# Nanobody variants against a bacterial peptidase

Target, a bacterial peptidase: MNPMLVSRFRRILALLESAETLEDMNLPGLCLHQLKGNRRGTWAVKVSGNWHVTFRLKEGDIIDVDYEDYH

Starting nanobody, numbered sequentially along the chain: QVQLAETGGGLVQPGGARTLSCAASESLSNFYSMGWYRQAPGKPRELVAEINFLGETDYGDSLKGRFTISRDNAANTVNLQMNNLAPEDTALYYCNAEDSRIRSNKSYWGQGTQVTVSS

Structure prediction before any mutation:
Amino acid sequence: MNPMLVSRFRRILALLESAETLEDMNLPGLCLHQLKGNRRGTWAVKVSGNWHVTFRLKEGDIIDVDYEDYH
Amino acid sequence: QVQLAETGGGLVQPGGARTLSCAASESLSNFYSMGWYRQAPGKPRELVAEINFLGETDYGDSLKGRFTISRDNAANTVNLQMNNLAPEDTALYYCNAEDSRIRSNKSYWGQGTQVTVSS
């Protein structure tokens, strides 16, 4: 993985740990959005290109953190 | 503590239209998502429409095109415009809101408002 992508990924994980509200994740360049349809309830932020970090909210925690290619 | 109050239900003739409204006891900015679900007797509760704080919407698979969700932040309401109603739309309609706070998030539900479409 590109070292700059590793650094961006780590910053996103740190934001997930520190955020108090989901709106705190709505930062420029992250392109926060919710997935549709059968993945409703899953949220995504952009890492680079088509690659995203996805996650869900459940029972007071962020869960199912994953790194996904949107193609 | 958070209260959601649905209005706009009642009896409607087939082909008719109706707007449901959900008033929240707090600012809508406290919720990352609000929406409408419905439950007919003997069936599981199903998504009708959802709108999140980014303005993104999602609809139940069979409901797209007839129903439109919108939010009015100034009035603290989320509205569901229902068009071309049919007997299969008869159900108890519930408002839902999801707390924006990640570590203490709660799901809030209204008491429901009945929509009955007579044949």

All structures and outcomes here are computed predictions, and none has been checked by experiment.

## S107T

The change S107T is predicted to weaken binding relative to the starting design, which serves as the first reference. Neither serine nor threonine at this CDR3 position keeps a contact with the target. Elsewhere in the loop, N105 settles against target L57, while R103 loses its hydrogen bond to the backbone of target A19. The branched threonine may act indirectly, by shifting the loop.

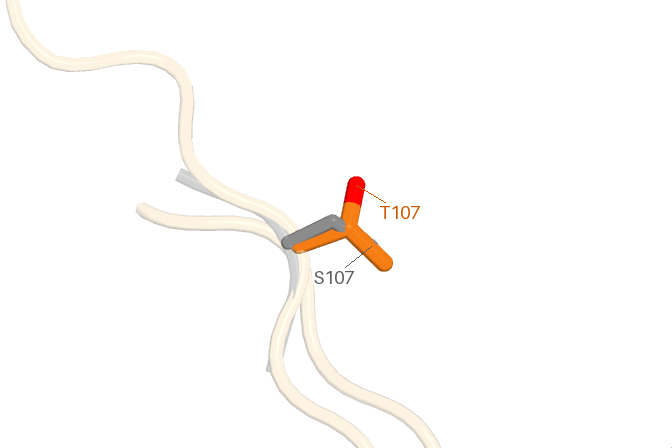
S107T, with the old side chain in gray and the new one in orange; target residues are blue in close-ups, but none is near enough to be drawn here. Each close-up shows one of several predicted models, with close polar atoms joined by dashes; the text counts only contacts that most of the models share.

## Y32L

Predicted binding is weaker with Y32L. The tyrosine, in CDR1, lies against a hydrophobic patch formed by target L22, W43 and L57. Leucine still meets L22 and W43 but no longer reaches L57. It keeps the nonpolar character of the position, so what is missing is probably the length and breadth of the aromatic ring.

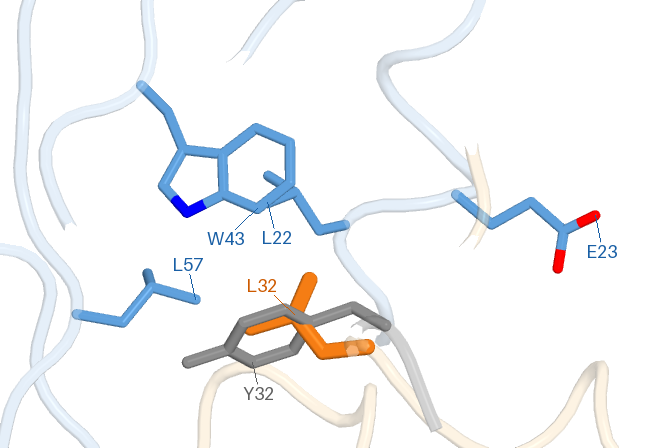
Y32L beside target L22, E23, W43 and L57.

## N105G

N105G is expected to help, and this mutant becomes the reference. The CDR3 asparagine only grazes target L57 and G60, and the glycine keeps just a faint contact with G60. The contacts do not explain the gain. One possibility is that glycine, which allows backbone angles that most residues disfavor, lets the loop sit with less strain.

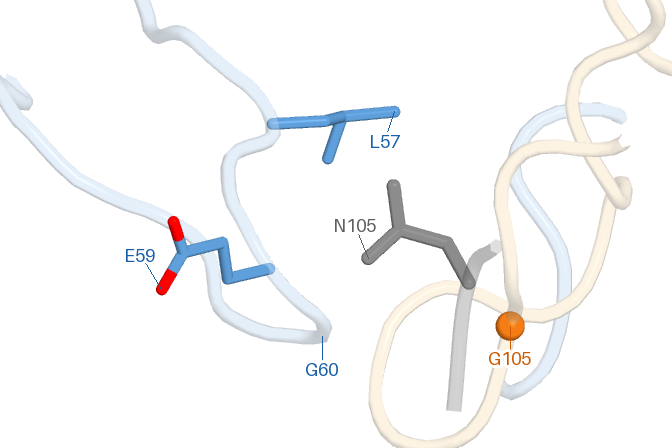
N105G near target L57, E59 and G60.

## F31L

The F31L mutant is far inferior to the reference by the score. This CDR1 phenylalanine merely brushes target E23, and leucine makes no lasting contact. Other binder residues shift, however: Y32 loses target L57, and F53 loses target N26 and L32, while R101 gains contact with target T21. F31 may therefore be a support that holds two other aromatic side chains in place.

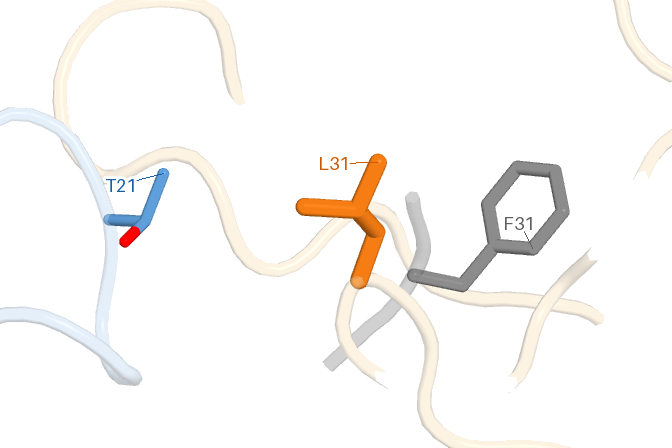
F31L shown with target T21.

## Y32N

Y32N is expected to hurt binding. Of the target residues that the tyrosine covers, asparagine keeps L22 and gives up W43 and L57. Binder S100 also loses its hydrogen bond to target E23, although N52 gains one to target Q34 and D58 comes against target K36. As with leucine, the side chain seems too short to span the patch, and a polar amide is a poor match for that surface.

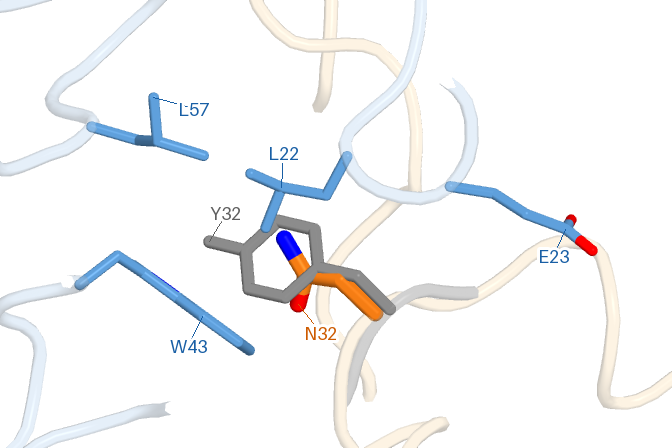
Y32N with target L22, E23, W43 and L57.

## R101P

With R101P, predicted binding is much weaker. The CDR3 arginine has only glancing contact with target E20 and T21, yet the proline mutant cannot be placed reliably on the target. Its neighbors in the reference, S100 and I102, make backbone hydrogen bonds to target L22 and E20. Proline restricts the backbone and may distort the stretch that makes these bonds.

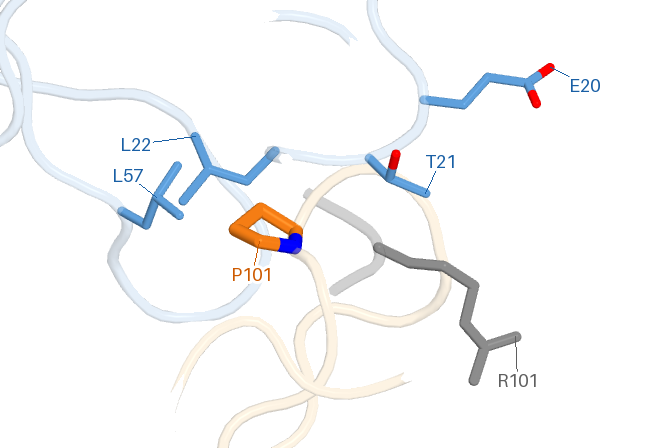
R101P laid onto the reference pose, with target E20, T21, L22 and L57.

## D58N

D58N leaves predicted binding about the same and is not carried forward. The CDR2 aspartate hydrogen-bonds to the backbone of target G37 and rests against target R40. Asparagine, similar in shape but neutral, keeps only the R40 contact. This suggests that neither the negative charge nor the bond to G37 contributes much, even with an arginine close by.

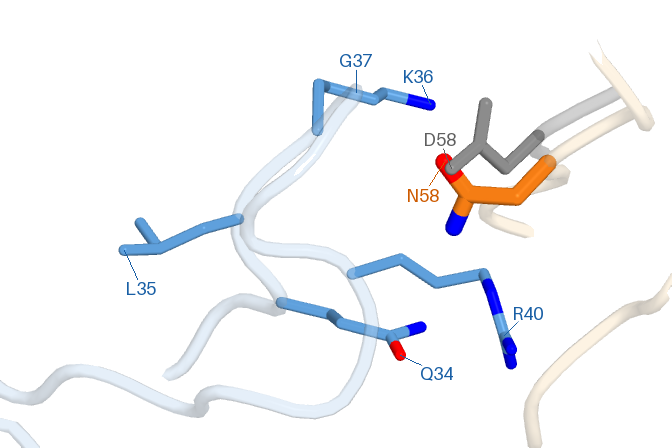
D58N beside target Q34, L35, K36, G37 and R40.

## I102N

I102N is predicted to weaken binding greatly. The CDR3 isoleucine nestles among target A19, E20, T21, L22, L57 and I62, and its backbone hydrogen-bonds with that of E20. With asparagine there is no trustworthy model of the complex, so new contacts cannot be read. The likely problem is an amide that must shed water to enter a largely hydrophobic pocket.

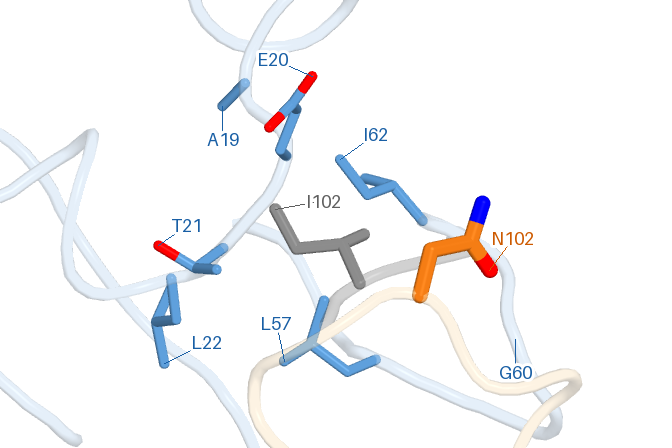
I102N laid onto the reference pose, among target A19, E20, T21, L22, L57 and I62.

## R103Y

By the score, R103Y is inferior to the reference. The CDR3 arginine lies along target E17 and hydrogen-bonds to the backbone of target L16, E17 and A19. Tyrosine exchanges these for a main-chain bond with target G60. Next door, binder I102 gains a backbone bond with target D61 but loses target L22. Arginine suits the exposed carbonyls at the end of a helix, a role that tyrosine probably cannot fill.

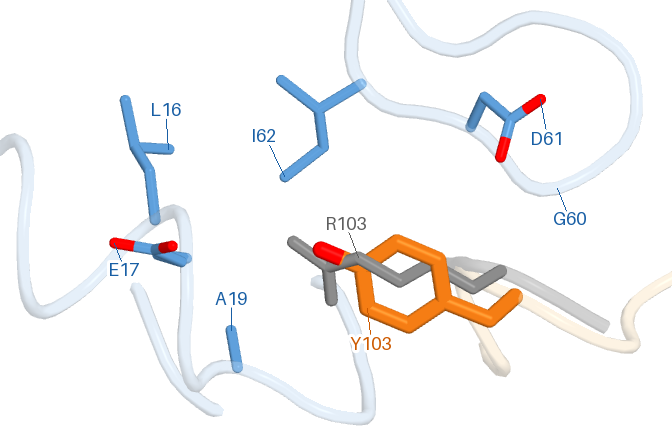
R103Y with target L16, E17, A19, G60, D61 and I62.

## S100G

Predicted binding is weaker for the S100G mutant. This CDR3 serine touches target T21, hydrogen-bonds to target E23 and pairs its backbone with that of target L22. Glycine retains only the backbone bond. Binder I102 also loses contact with target L22, while R103 gains a backbone bond with target G60. The small hydroxyl side chain appears to help seat the loop.

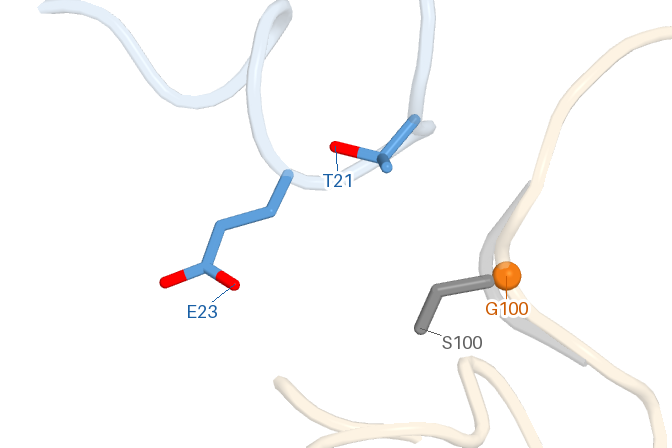
S100G next to target T21 and E23.

## I102L

I102L is predicted to strengthen binding and joins N105G in the reference. Leucine meets the same target residues as isoleucine (A19, E20, T21, L22, L57 and I62) and keeps the backbone bond with E20. The neighboring binder R103 adds a backbone bond with target G60. Moving the side chain's branch point away from the main chain may ease the fit of the loop while still filling the pocket.

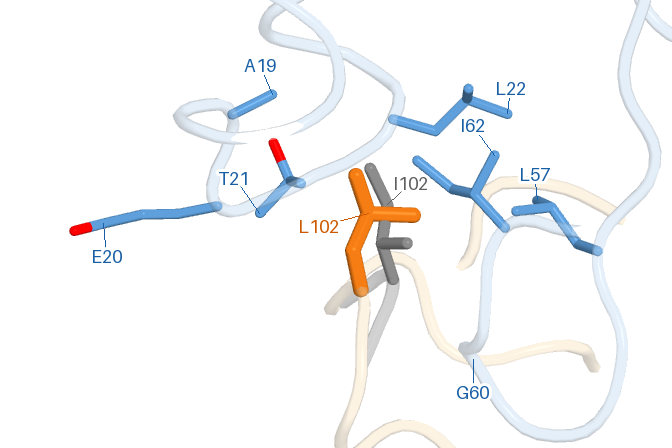
I102L among target A19, E20, T21, L22, L57, G60 and I62.

## Y32L revisited

Made on the reference that carries N105G/I102L, Y32L is expected to hurt badly. Leucine again keeps target L22 and W43 and loses L57. This time binder E50 and D58 also lose their hydrogen bonds to target Q34 and G37, respectively, and S100 comes away from target T21. A new bond from binder N52 to target Q34 and a salt bridge from D58 to target R40 do not compensate. The wider rearrangement may account for the larger penalty.

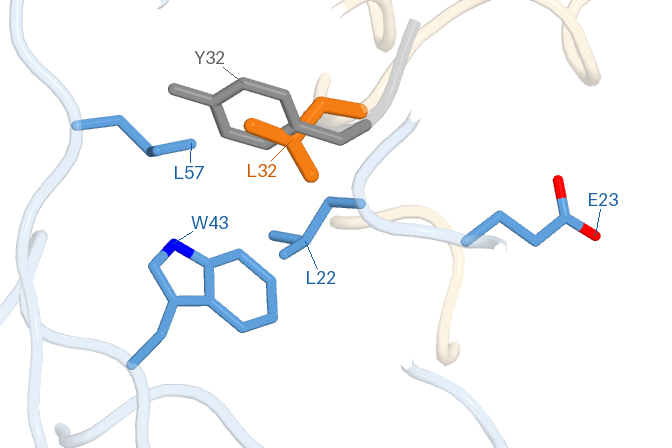
Y32L in the N105G/I102L background, with target L22, E23, W43 and L57.

## L54M

L54M is inferior by the score. The CDR2 leucine rests on target L32, and the longer methionine keeps that contact while also reaching target W43. Binder N52 gains a hydrogen bond to target Q34. Since contacts are only added, they do not explain the result, though a flexible methionine may cost more to hold in place.

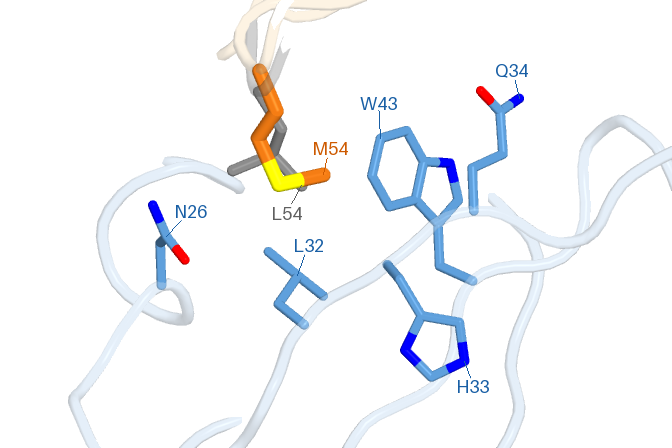
L54M near target N26, L32, H33, Q34 and W43.

## L54F

The change L54F is predicted to weaken binding. Phenylalanine extends beyond target L32 to N26 and W43, but binder F53 loses its own contacts with N26 and L32, and E56 leaves target H33. Binder N52 gains a bond to target Q34, and D58 a salt bridge with target R40. The new ring seems to compete with F53 for the same surface. As with methionine, a longer reach brings no benefit.

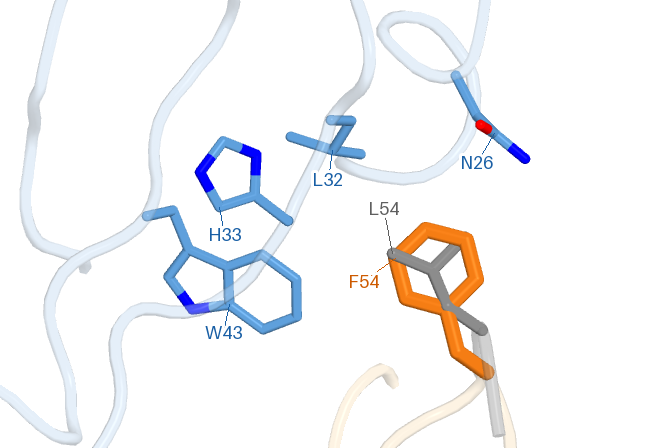
L54F near target N26, L32, H33 and W43.

## S100L

S100L is expected to hurt. Leucine keeps the backbone bond with target L22 and lies against target T21, L22 and E23, but it cannot make serine's hydrogen bond to E23. Binder F53 also loses target N26. Both glycine and leucine fall short here, which points to the value of the hydroxyl more than to a need for more or less bulk.

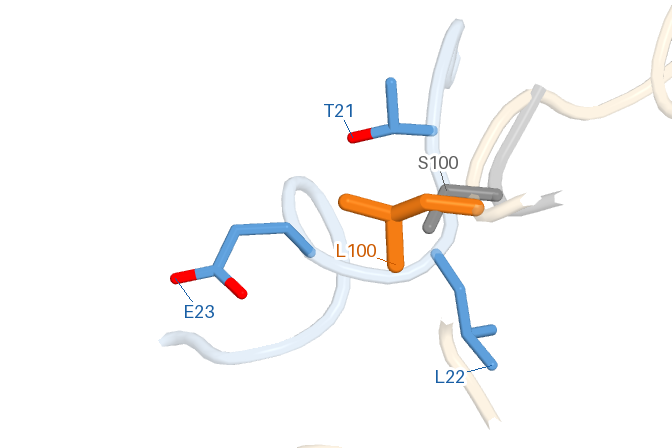
S100L beside target T21, L22 and E23.

## R103H

With R103H, predicted binding is weaker. In the current reference, the arginine hydrogen-bonds to the backbone of target L16 and A19, and its main chain pairs with target G60. Histidine keeps the G60 bond and adds one to target D61, but loses L16 and A19. Like tyrosine, it apparently cannot stand in for a long, positively charged donor at the helix end.

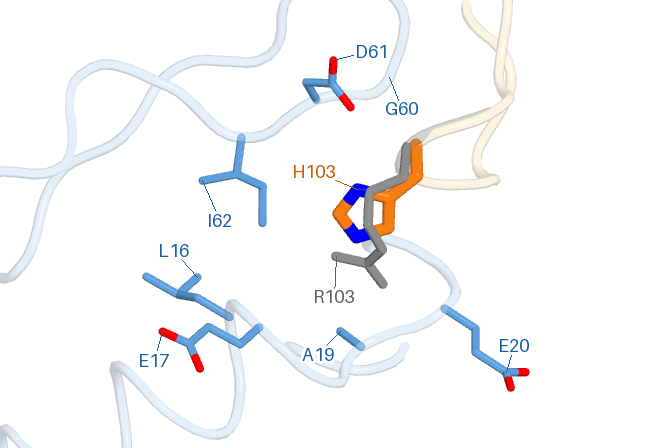
R103H with target L16, E17, A19, E20, G60, D61 and I62.

## D58F

The D58F mutant is superior by the score, so the reference now carries D58F/I102L/N105G. Phenylalanine gives up the aspartate's bond to the backbone of target G37 and spreads its contact from target R40 to Q34 and K36. Binder E50 no longer lies against R40, though their salt bridge remains. These polar target residues all have nonpolar carbon stems, which probably offer a good surface for a flat ring. The result agrees with D58N in suggesting that the charge is dispensable.

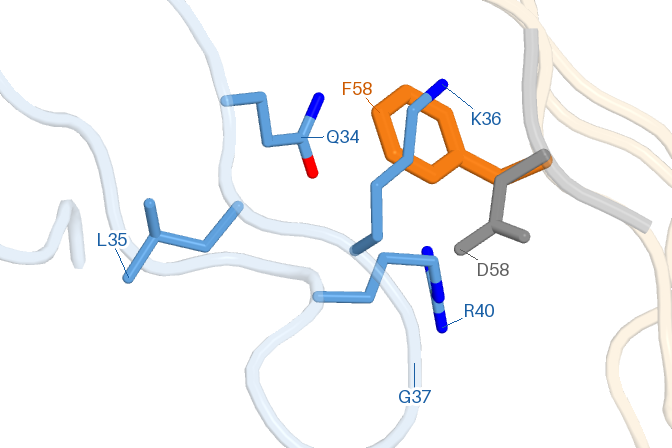
D58F beside target Q34, L35, K36, G37 and R40.

## E56V

E56V is predicted to weaken binding. The CDR2 glutamate lies against target H33 and hydrogen-bonds to the backbone of target Q34, whereas valine holds no stable contact. Binder L54 also loses target L32, and T57 loses its backbone bond to target K36. The glutamate likely pins this part of the loop to the target, which a short nonpolar side chain cannot do.

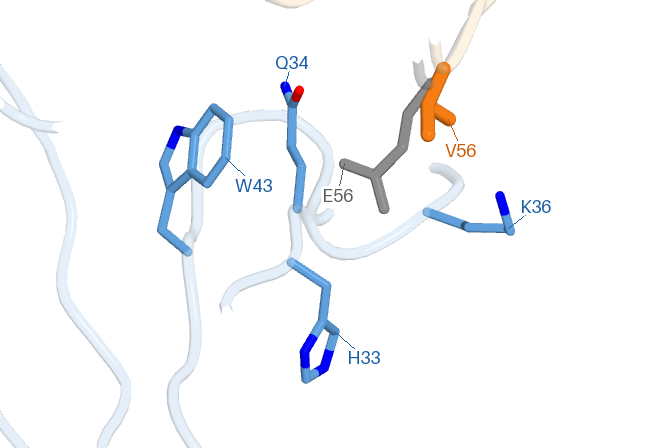
E56V with target H33, Q34, K36 and W43.

## E50W

The change E50W is expected to hurt. This CDR2 glutamate forms a salt bridge with target R40 and a hydrogen bond to target Q34. Tryptophan also bonds to Q34 and covers target Q34, R40 and G41, while the binder's own D61 takes up a salt bridge with R40. The added surface and substitute pairing seem not to repay the loss of a well-placed charge.

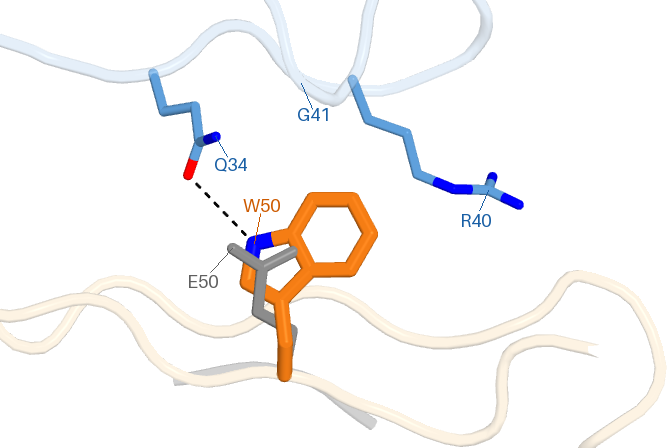
E50W next to target Q34, R40 and G41.

## The final design

The best design overall carries D58F/I102L/N105G, and its predicted binding is much stronger than that of the starting nanobody. Its interface is modelled with confidence.

Final nanobody: QVQLAETGGGLVQPGGARTLSCAASESLSNFYSMGWYRQAPGKPRELVAEINFLGETFYGDSLKGRFTISRDNAANTVNLQMNNLAPEDTALYYCNAEDSRLRSGKSYWGQGTQVTVSS

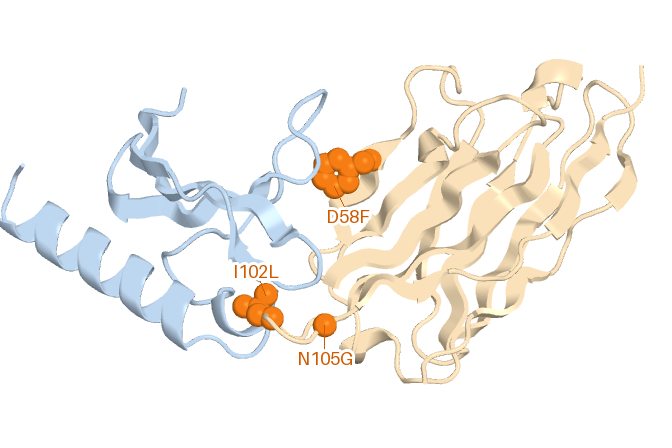
The whole final complex, with the target in pale blue, the binder in pale orange and the changes D58F/I102L/N105G as orange spheres.

## What this target wants from a binder

In CDR3, the predictions favor a hydrophobic side chain at 102, leucine over isoleucine, in the pocket lined by target A19, L22, L57 and I62. The backbone at binder positions 100 and 102 pairs with target L22 and E20. Serine is preferred at 100, where it bonds to target E23, arginine at 103, where it reaches the target backbone around A19, and glycine over asparagine at 105.

Binder Y32 and F53 lay aromatic rings over the patch around target L22 and W43, with F31 as a likely support and leucine preferred at 54. Along the target loop from H33 to R40, the predictions favor glutamates at binder positions 50 and 56 and phenylalanine at 58.

They disfavor a polar residue at 102, proline at 101, smaller side chains at 31 and 32, longer or bulkier ones at 54, and threonine at 107. Extra contact is a poor trade in these models when it costs a well-placed hydrogen bond or salt bridge, or displaces a neighbor. Residues that scarcely meet the target also deserve care, since changing them can move predicted binding in either direction.